# Substitutions in a minibinder against an Acinetobacter faecalis DUF4116 protein

The target is a DUF4116 domain-containing protein from Acinetobacter faecalis.

Target sequence: MNSSVYERISYADSLYNIKKDGLFLKFISNQDEEICFEAIKNNPRALKYAQYQNEEMCLLAVSNCGDLLKYVHERTELICLKALKNEGLAIRYIEAPTLEMCMAAVQQNGFALKYIRQQTEQLCKLAVKNNPYAIRYVQDKTEEICLIAVKNDGKTEPYRVCRRVNILRDYPDGLCCTKI

Starting minibinder: SPPSPRSRRRAALYARLRSMAYSALRRANQRRAASGSSSGGPISNAEIEAYVEEFVKAFEKDEEEDEDDDEEEEQ

Predicted complex (target, then binder):
């Protein structure tokens, strides 16, 4: 439409609306840090529309919803770790995660392994301990990793995956999973 | 069949933001009338409605990050 309508909304009305719903930030063209911060305090998803971001704002947002990491302008290690402790799958927004980030992600959600290209044995073990079904995302299914997956879950899917790679042929069907 | 949870959340968001925009513009008109000075004339009801419709369209243009969550709940 036109910007003259936006100019008729005062700073005081903008702040009042931000305190009611932070997503009103989308319609404020002349943002300052105070308005951005008040918007994010009210609704962490307002991070998407914030022209100004600082560390405190980003930490607040990702501590409430780790998936908001995708809207962070500068993804520092501290912000990434905070996001991953809230939502392990947010690792998909980090191009070169450190080992500490990968471990935090799979500790929160073993399926985060899906988004990790350089898998260590330690990381795979941690992921399948967290969720045995994460075995499907393990690139190198060693016997030890498979045994961890089937030991912690009596369900058939992890067992079937491990048998397909011929790792468990020397164990009786179903019974040895609970004893390891 | 009932609308999806994603559709309901979007409708509720749009309604809330629509109401907030309408209220802000009405307050702007009231302040201009009370001051009696300076600014251009009050925003017409037609302009308010056009602005509110632009509000809704602006959110529709956002490539929705919540799409996948609603589809999971439908299964």
């Amino acid at each position: 439409m036109n910007s003259s309508v936006y100019e008729r909304i005062s700073y005081a009305d903008s702040l009042y609306n931000i305190k009611k719903d932070g997503l009103f930030l989308k319609f404020i063209s002349n943002q300052d840090e105070e308005i951005c911060f008040e918007a994010i305090k009210n609704n962490p998803r307002a991070l998407k529309y914030a022209q100004y971001q600082n560390e405190e704002m980003c930490l607040l947002a990702v501590s409430n919803c780790g998936d908001l990491l995708k809207y962070v302008h500068e993804r520092t290690e501290l912000i990434c770790l905070k996001a991953l402790k809230n939502e392990g799958l947010a690792i998909r927004y980090i191009e070169a995660p450190t080992l500490e980030m990968c471990m935090a992600a799979v500790q929160q959600n073993g399926f985060a392994l899906k988004y990790i290209r350089q898998q260590t044995e330690q990381l795979c073990k941690l992921a399948v301990k967290n969720n045995p079904y994460a075995i499907r995302y393990v690139q190198d299914k060693t016997e030890e990793i498979c045994l961890i997956a089937v030991k912690n879950d009596g369900k058939t899917e992890p067992y079937r995956v491990c048998r397909r790679v011929n790792i468990l042929r020397d164990y009786p069907d179903g019974l040895c999973c609970t004893k390891i | 069949s009932p609308p999806s949870p994603r559709s309901r959340r979007r409708a509720a968001l749009y309604a809330r933001l629509r109401s907030m925009a309408y209220s802000a513009l009405r307050r702007a008109n009231q302040r201009r009338a009370a001051s009696g000075s300076s600014s251009g004339g009050p925003i017409s009801n037609a302009e308010i409605e056009a602005y509110v419709e632009e509000f809704v369209k602006a959110f529709e243009k956002d490539e929705e990050e919540d799409e996948d969550d609603d589809e999971e709940e439908e299964q």

All structures and binding outcomes here are computed predictions, and none has been measured in an experiment.

## Mutant 1: L13M/A21H/F55Y

Binder Leu13 and Ala21 in helix 1 become methionine and histidine, while Phe55 in helix 2 gains a hydroxyl. The starting design cannot be placed reliably on the target, so these residues have no assignable partners.

The modelled interaction gets weaker, and the starting design remains the incumbent, the best design so far. The mutant's placement is also uncertain, leaving no contacts to explain the loss.

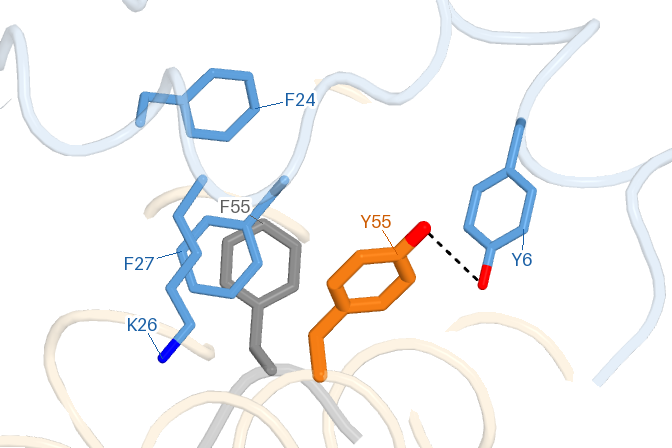
F55Y, with the old side chain in gray, the new one in orange, and target Tyr6, Phe24, Lys26 and Phe27 in blue. Dashes in these pictures mark polar contacts in a single prediction; the text goes by what most predictions agree on, which may be fewer bonds.

## Mutant 2: M20L

Binder Met20 in helix 1, likewise without defined partners, becomes a branched leucine of similar size.

The modelled interaction is essentially unchanged, and the incumbent stays. There is still no dependable binding arrangement to interpret.

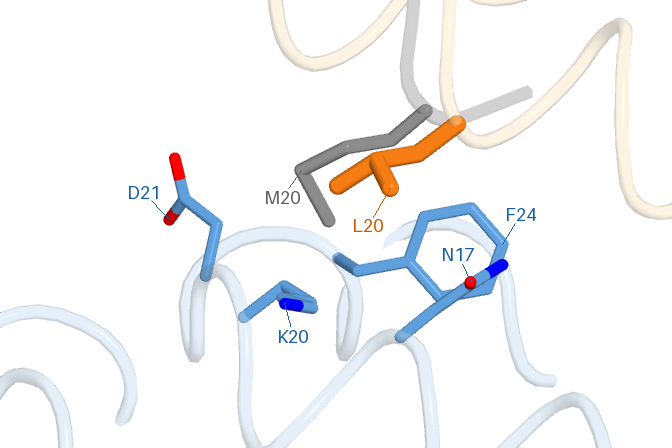
M20L beside target Asn17, Lys20, Asp21 and Phe24.

## Mutant 3: A58S

This substitution adds a hydroxyl to binder Ala58 in helix 2, whose position against the target is unresolved.

It is predicted to stabilize the complex, and the mutant becomes the incumbent. The binder now has a credible placement, with Ser58 just grazing target Lys26. A small polar group may suit the lysine's surroundings, though so light a contact hardly explains the whole change.

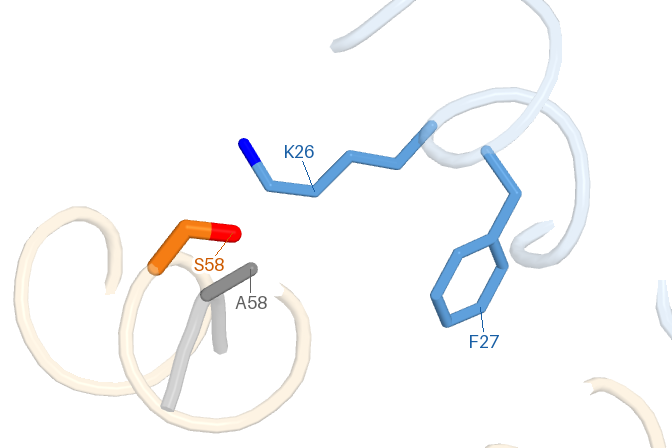
A58S near target Lys26 and Phe27.

## Mutant 4: F59L

Leucine replaces binder Phe59, a helix 2 residue resting against target Lys26, Phe27 and Tyr49.

Predicted stability stays about level, so the incumbent is retained. Leu59 reaches target Lys26 and Tyr49 but not Phe27, which suggests that the aromatic ring's extra reach adds little.

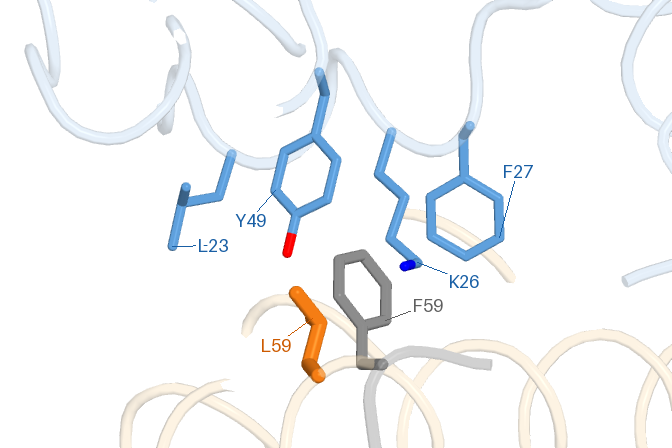
F59L with target Leu23, Lys26, Phe27 and Tyr49.

## Mutant 5: A24I/L25V/F55L

In helix 1, binder Ala24 touches target Ile9, and binder Leu25 lies against target Val5, Tyr6 and Ile9. Binder Phe55 meets target Asn2, Tyr6 and Phe27. They become isoleucine, valine and leucine, respectively.

The combination is predicted to destabilize the complex and is dropped. The binder no longer docks convincingly. Isoleucine and valine branch close to the backbone and may suit the helix less well, while all three size changes could spoil the fit. No single substitution can be blamed.

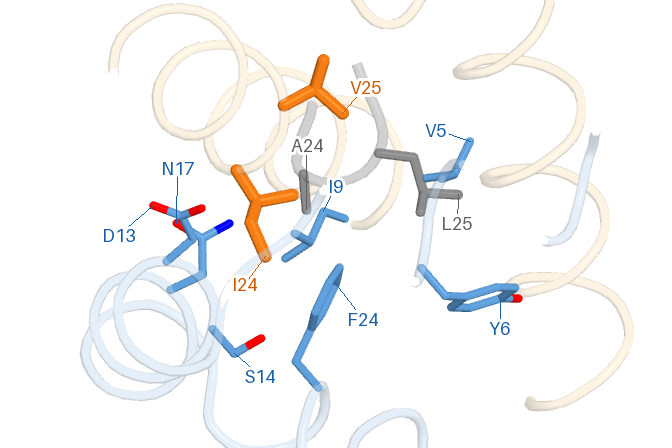
A24I/L25V with target residues including Val5, Tyr6, Ile9 and Phe24.

## Mutant 6: R27H/I43L/F59L

Binder Arg27 in helix 1, which forms a salt bridge with target Asp13, becomes histidine. Leucine replaces both binder Ile43, a loop residue skimming target Val5 and Arg8, and binder Phe59, which contacts target Lys26, Phe27 and Tyr49.

The modelled interaction gets stronger, and all three substitutions are carried forward. His27 lies against target Asp13 and hydrogen-bonds to it, Leu43 settles onto target Val5 and Arg8, and Leu59 keeps target Lys26 and Tyr49. Binder Leu17 gains contact with target Phe24, although binder Leu25 loses target Val5 and binder Arg31 loses its salt bridge to target Asp13. Since F59L alone is neutral, the gain probably involves one or both of the others.

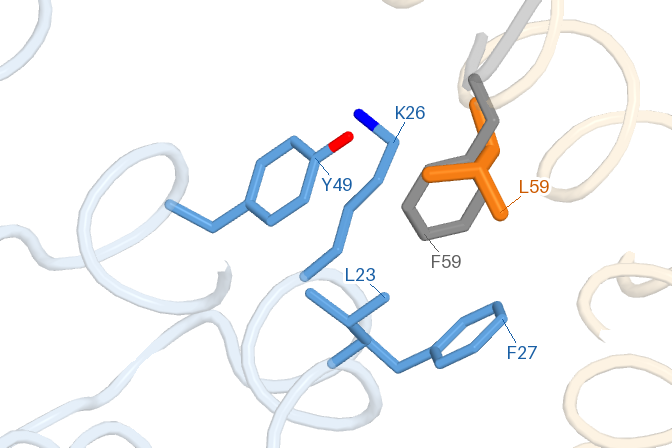
F59L among target Leu23, Lys26, Phe27 and Tyr49.

## Mutant 7: Y51I/E73A/E74R

All three sites lie in helix 2. Binder Tyr51 touches target Val5 and has a backbone hydrogen bond with target Tyr6. Binder Glu73 pairs with target Arg92, whereas binder Glu74 has no consistent partner.

Together the substitutions are predicted to stabilize the complex, giving a new incumbent. Ile51 nestles against target Val5, Tyr6 and Phe27. Ala73 stays against target Arg92 and makes a backbone hydrogen bond with target Tyr115, while Arg74 forms a salt bridge with target Glu87 and leans on target Leu89. Binder Asp62, Asp70 and Gln75 gain polar links to target Tyr49, Arg92 and Lys114, respectively. Better hydrophobic packing, a better anchored C-terminus, or both may be responsible.

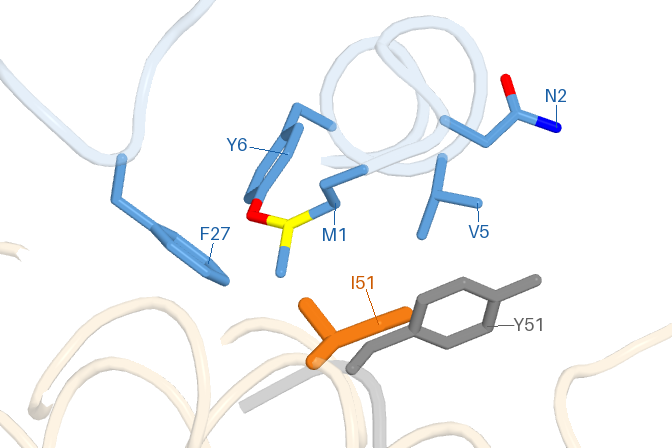
Y51I beside target Met1, Asn2, Val5, Tyr6 and Phe27.

## Mutant 8: L17S

Binder Leu17 in helix 1 fits against target Asp21, Leu23 and Phe24. It becomes a small, polar serine.

The modelled interaction gets much weaker, so leucine stays. Ser17 only brushes target Asp21. The salt bridge from binder Arg16 to that aspartate disappears, binder Met20 loses target Phe24, and binder Ala24 shifts from target Ile9 to Phe24. Leu17 probably both covers a hydrophobic patch and holds its neighbours in position.

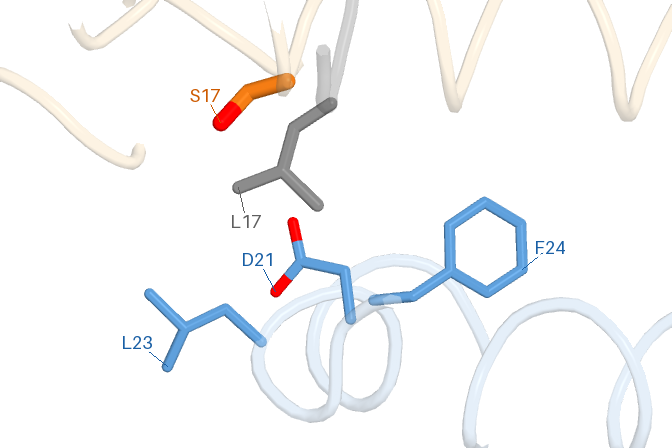
L17S facing target Asp21, Leu23 and Phe24.

## Mutant 9: E63V

Valine replaces binder Glu63, a helix 2 residue in marginal contact with target Tyr49.

The substitution is predicted to stabilize the complex and joins the incumbent. Val63 has no lasting contact with the target. Binder His27 sits more steadily against target Asp13, and binder Leu59 loses target Tyr49. These contacts do not explain the gain, though removing a charge from a very acidic stretch might ease repulsion within the helix.

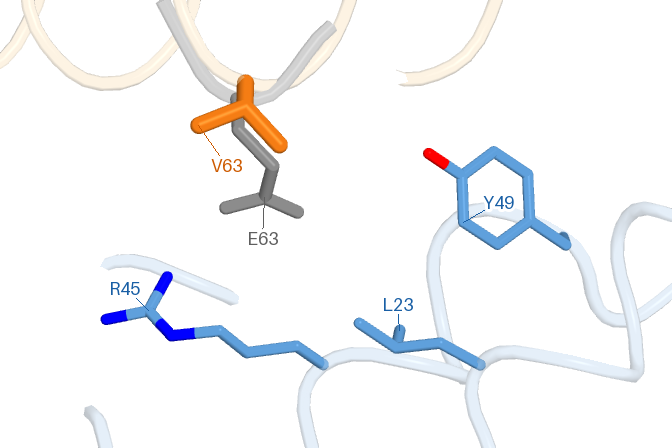
E63V with target Leu23, Arg45 and Tyr49.

## Mutant 10: R9E

This substitution reverses the charge of binder Arg9, which sits early in helix 1 without a regular target partner.

Little changes in the modelled interaction, and the incumbent stands. Glu9 also stays clear of the target, which probably explains the indifference to charge.

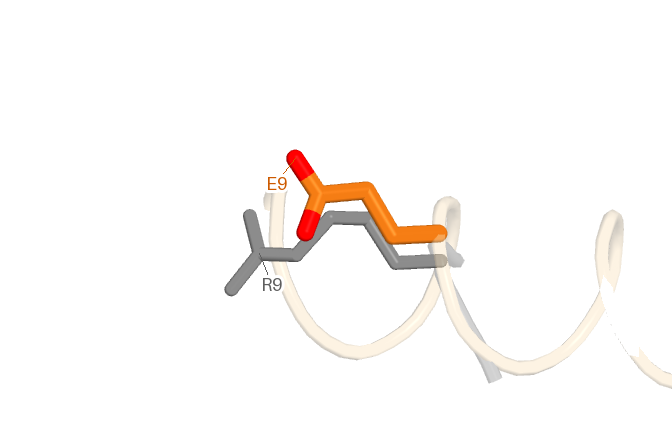
R9E, with no target residue near enough to draw.

## Mutant 11: L13I/M20L/F55G

Binder Leu13 touches target Leu23, binder Met20 spans target Asn17, Lys20, Asp21 and Phe24, and binder Phe55 covers target Lys26 and Phe27. They become isoleucine, leucine and glycine.

The modelled interaction gets weaker, and the mutant is set aside. Ile13 and Gly55 make only glancing contacts, while Leu20 keeps most of methionine's partners. Binder Leu25 and Ile51 both lose target Phe27, with Leu25 moving onto target Val5 and Tyr6. Glycine removes a large packing surface and favors helices poorly, making it a plausible cause, but L13I may contribute too.

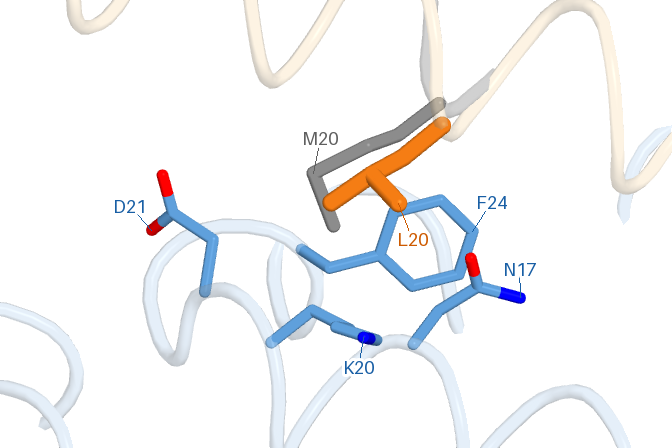
M20L with target Asn17, Lys20, Asp21 and Phe24.

## Mutant 12: L13I/A21L/E67D

Binder Leu13, against target Leu23, again becomes isoleucine. Binder Ala21, against target Phe27, grows to leucine, and binder Glu67 in helix 2, with no steady partner, shortens to aspartate.

This set is predicted to destabilize the complex greatly and is not kept. Leu21 contacts target Phe24 and Phe27, but binder Leu25 and Ile51 lose that Phe27 ring. Ile13 merely grazes target Asp21, and Asp67 remains unengaged. The larger residue at binder position 21 may wedge the surfaces apart, although its effect is not isolated.

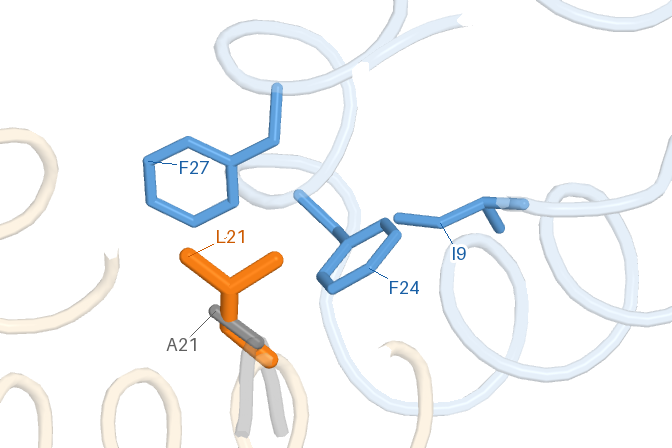
A21L near target Ile9, Phe24 and Phe27.

## Mutant 13: R16F

Binder Arg16 in helix 1 forms a salt bridge with target Asp21. Phenylalanine puts an uncharged ring in its place.

The modelled interaction gets far weaker, and arginine is retained. The mutant has no trustworthy placement on the target. Because this is a single substitution, it suggests that the charge pair helps locate helix 1, a role that hydrophobic bulk cannot fill.

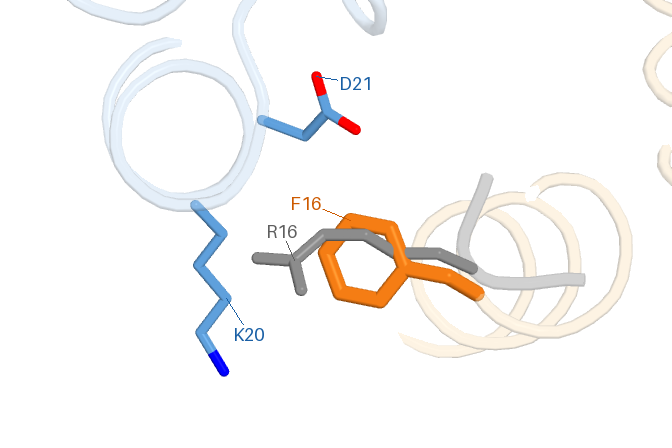
R16F beside target Lys20 and Asp21.

## Mutant 14: R16L/L25A/R31E

Along helix 1, binder Arg16 pairs with target Asp21, and binder Leu25 rests on target Ile9 and Phe27. Binder Arg31 hydrogen-bonds to the backbone of target Arg8 and touches target Ser10. They become leucine, alanine and glutamate.

A large destabilization of the complex is predicted, so the incumbent holds. The docking becomes too uncertain to assign contacts. Losing Arg16 could be enough, given R16F, but alanine also offers less packing surface, and glutamate cannot replace arginine as a hydrogen-bond donor.

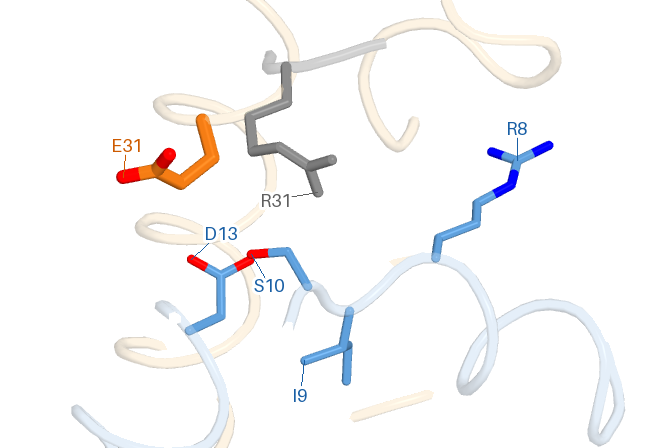
R31E with target Arg8, Ile9, Ser10 and Asp13.

## Mutant 15: D70A

Alanine replaces binder Asp70 in helix 2, which forms a salt bridge with target Arg92 but also lies near the negative charge of target Asp67.

The complex is predicted to be about as stable as before, and the substitution is not adopted. Ala70 makes faint contact with both residues, while binder Arg74 loses target Asp67 and Leu89. Lost attraction and relieved repulsion may roughly cancel.

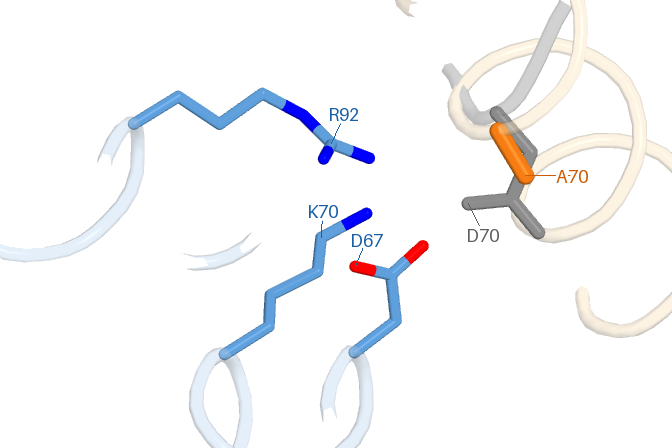
D70A near target Asp67, Lys70 and Arg92.

## Mutant 16: M20L

Binder Met20 again becomes leucine on its own, now in a design where it lies across target Asn17, Lys20, Asp21 and Phe24.

The modelled interaction holds about steady, and methionine stays. Leu20 keeps all those target partners except Asp21, so either hydrophobic side chain appears adequate. This also points toward L13I or F55G as the source of the loss in mutant 11.

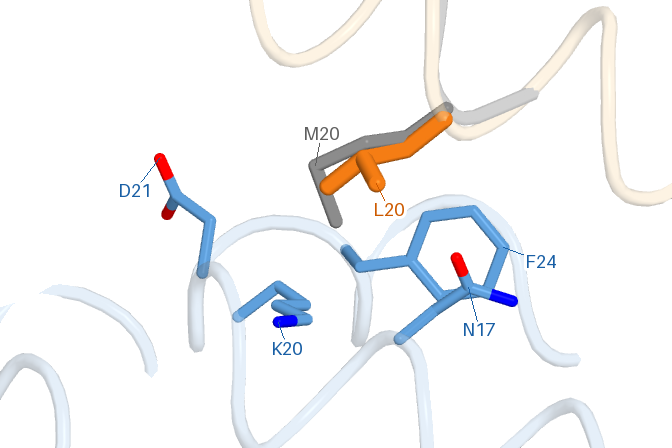
M20L alongside target Asn17, Lys20, Asp21 and Phe24.

## Mutant 17: R32W

Binder Arg32 in helix 1 lies against target Arg8, bringing like charges together. It becomes tryptophan.

No appreciable change in stability is predicted, and the incumbent remains. Trp32 only skims target Arg8, so any relief from repulsion may be offset by poorer packing.

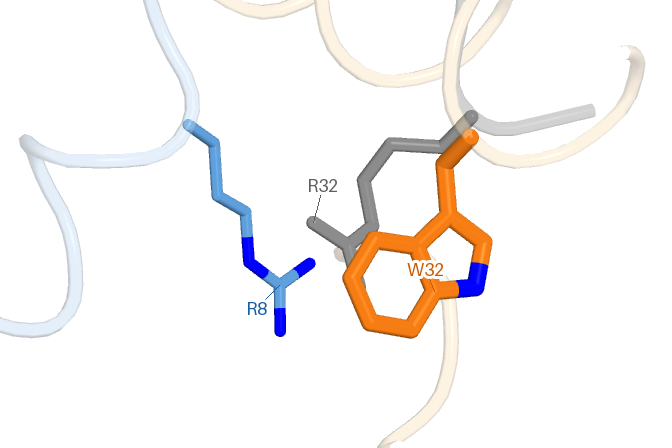
R32W next to target Arg8.

## The final design: R27H/I43L/Y51I/A58S/F59L/E63V/E73A/E74R

The best design overall is mutant 9, which inherits the substitutions of mutants 3, 6 and 7. Its modelled interaction is far stronger than that of the starting design, and its interface is predicted with confidence.

Final sequence: SPPSPRSRRRAALYARLRSMAYSALRHANQRRAASGSSSGGPLSNAEIEAIVEEFVKSLEKDVEEDEDDDEEARQ

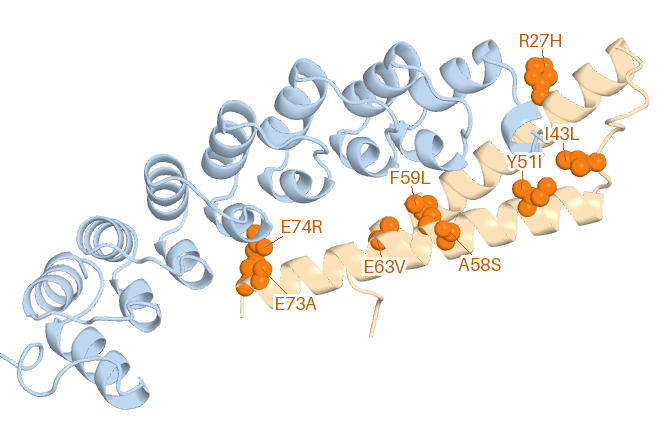
The final complex, with the target in pale blue, the binder in pale orange and the side chains that differ from the start as orange spheres.

## What this target wants from a binder

The predictions favor hydrophobic cover over target Val5, Tyr6, Ile9, Leu23, Phe24 and Phe27, with polar partners around the edge. The clearest evidence is for binder Leu17, against target Leu23 and Phe24, and for the positive charge of binder Arg16, opposite target Asp21. Binder Ala21, Leu25, Ile51 and Phe55 surround target Phe27. The combined mutants suggest keeping binder positions 21 and 24 small, leucine at 13 and 25, and phenylalanine at 55.

Among the polar contacts, the favored design places binder His27 at target Asp13, binder Arg31 at the backbone of target Arg8, and binder Ser58 in a hydrogen bond with target Lys26. Farther along helix 2, binder Asp62, Asp66 and Asp69 meet a basic strip made of target Lys26, Lys48, Lys70 and Arg92, and binder Arg74 pairs with target Asp67 and Glu87. Of these binder residues, only Ser58 is tested alone.

Binder positions 9, 20, 32, 59 and 70 tolerate the single substitutions tried, and valine is preferred to glutamate at 63. The predictions argue against replacing Arg16 with a hydrophobic residue or making position 17 small and polar, and, less certainly, against crowding or hollowing out the packing around target Phe27.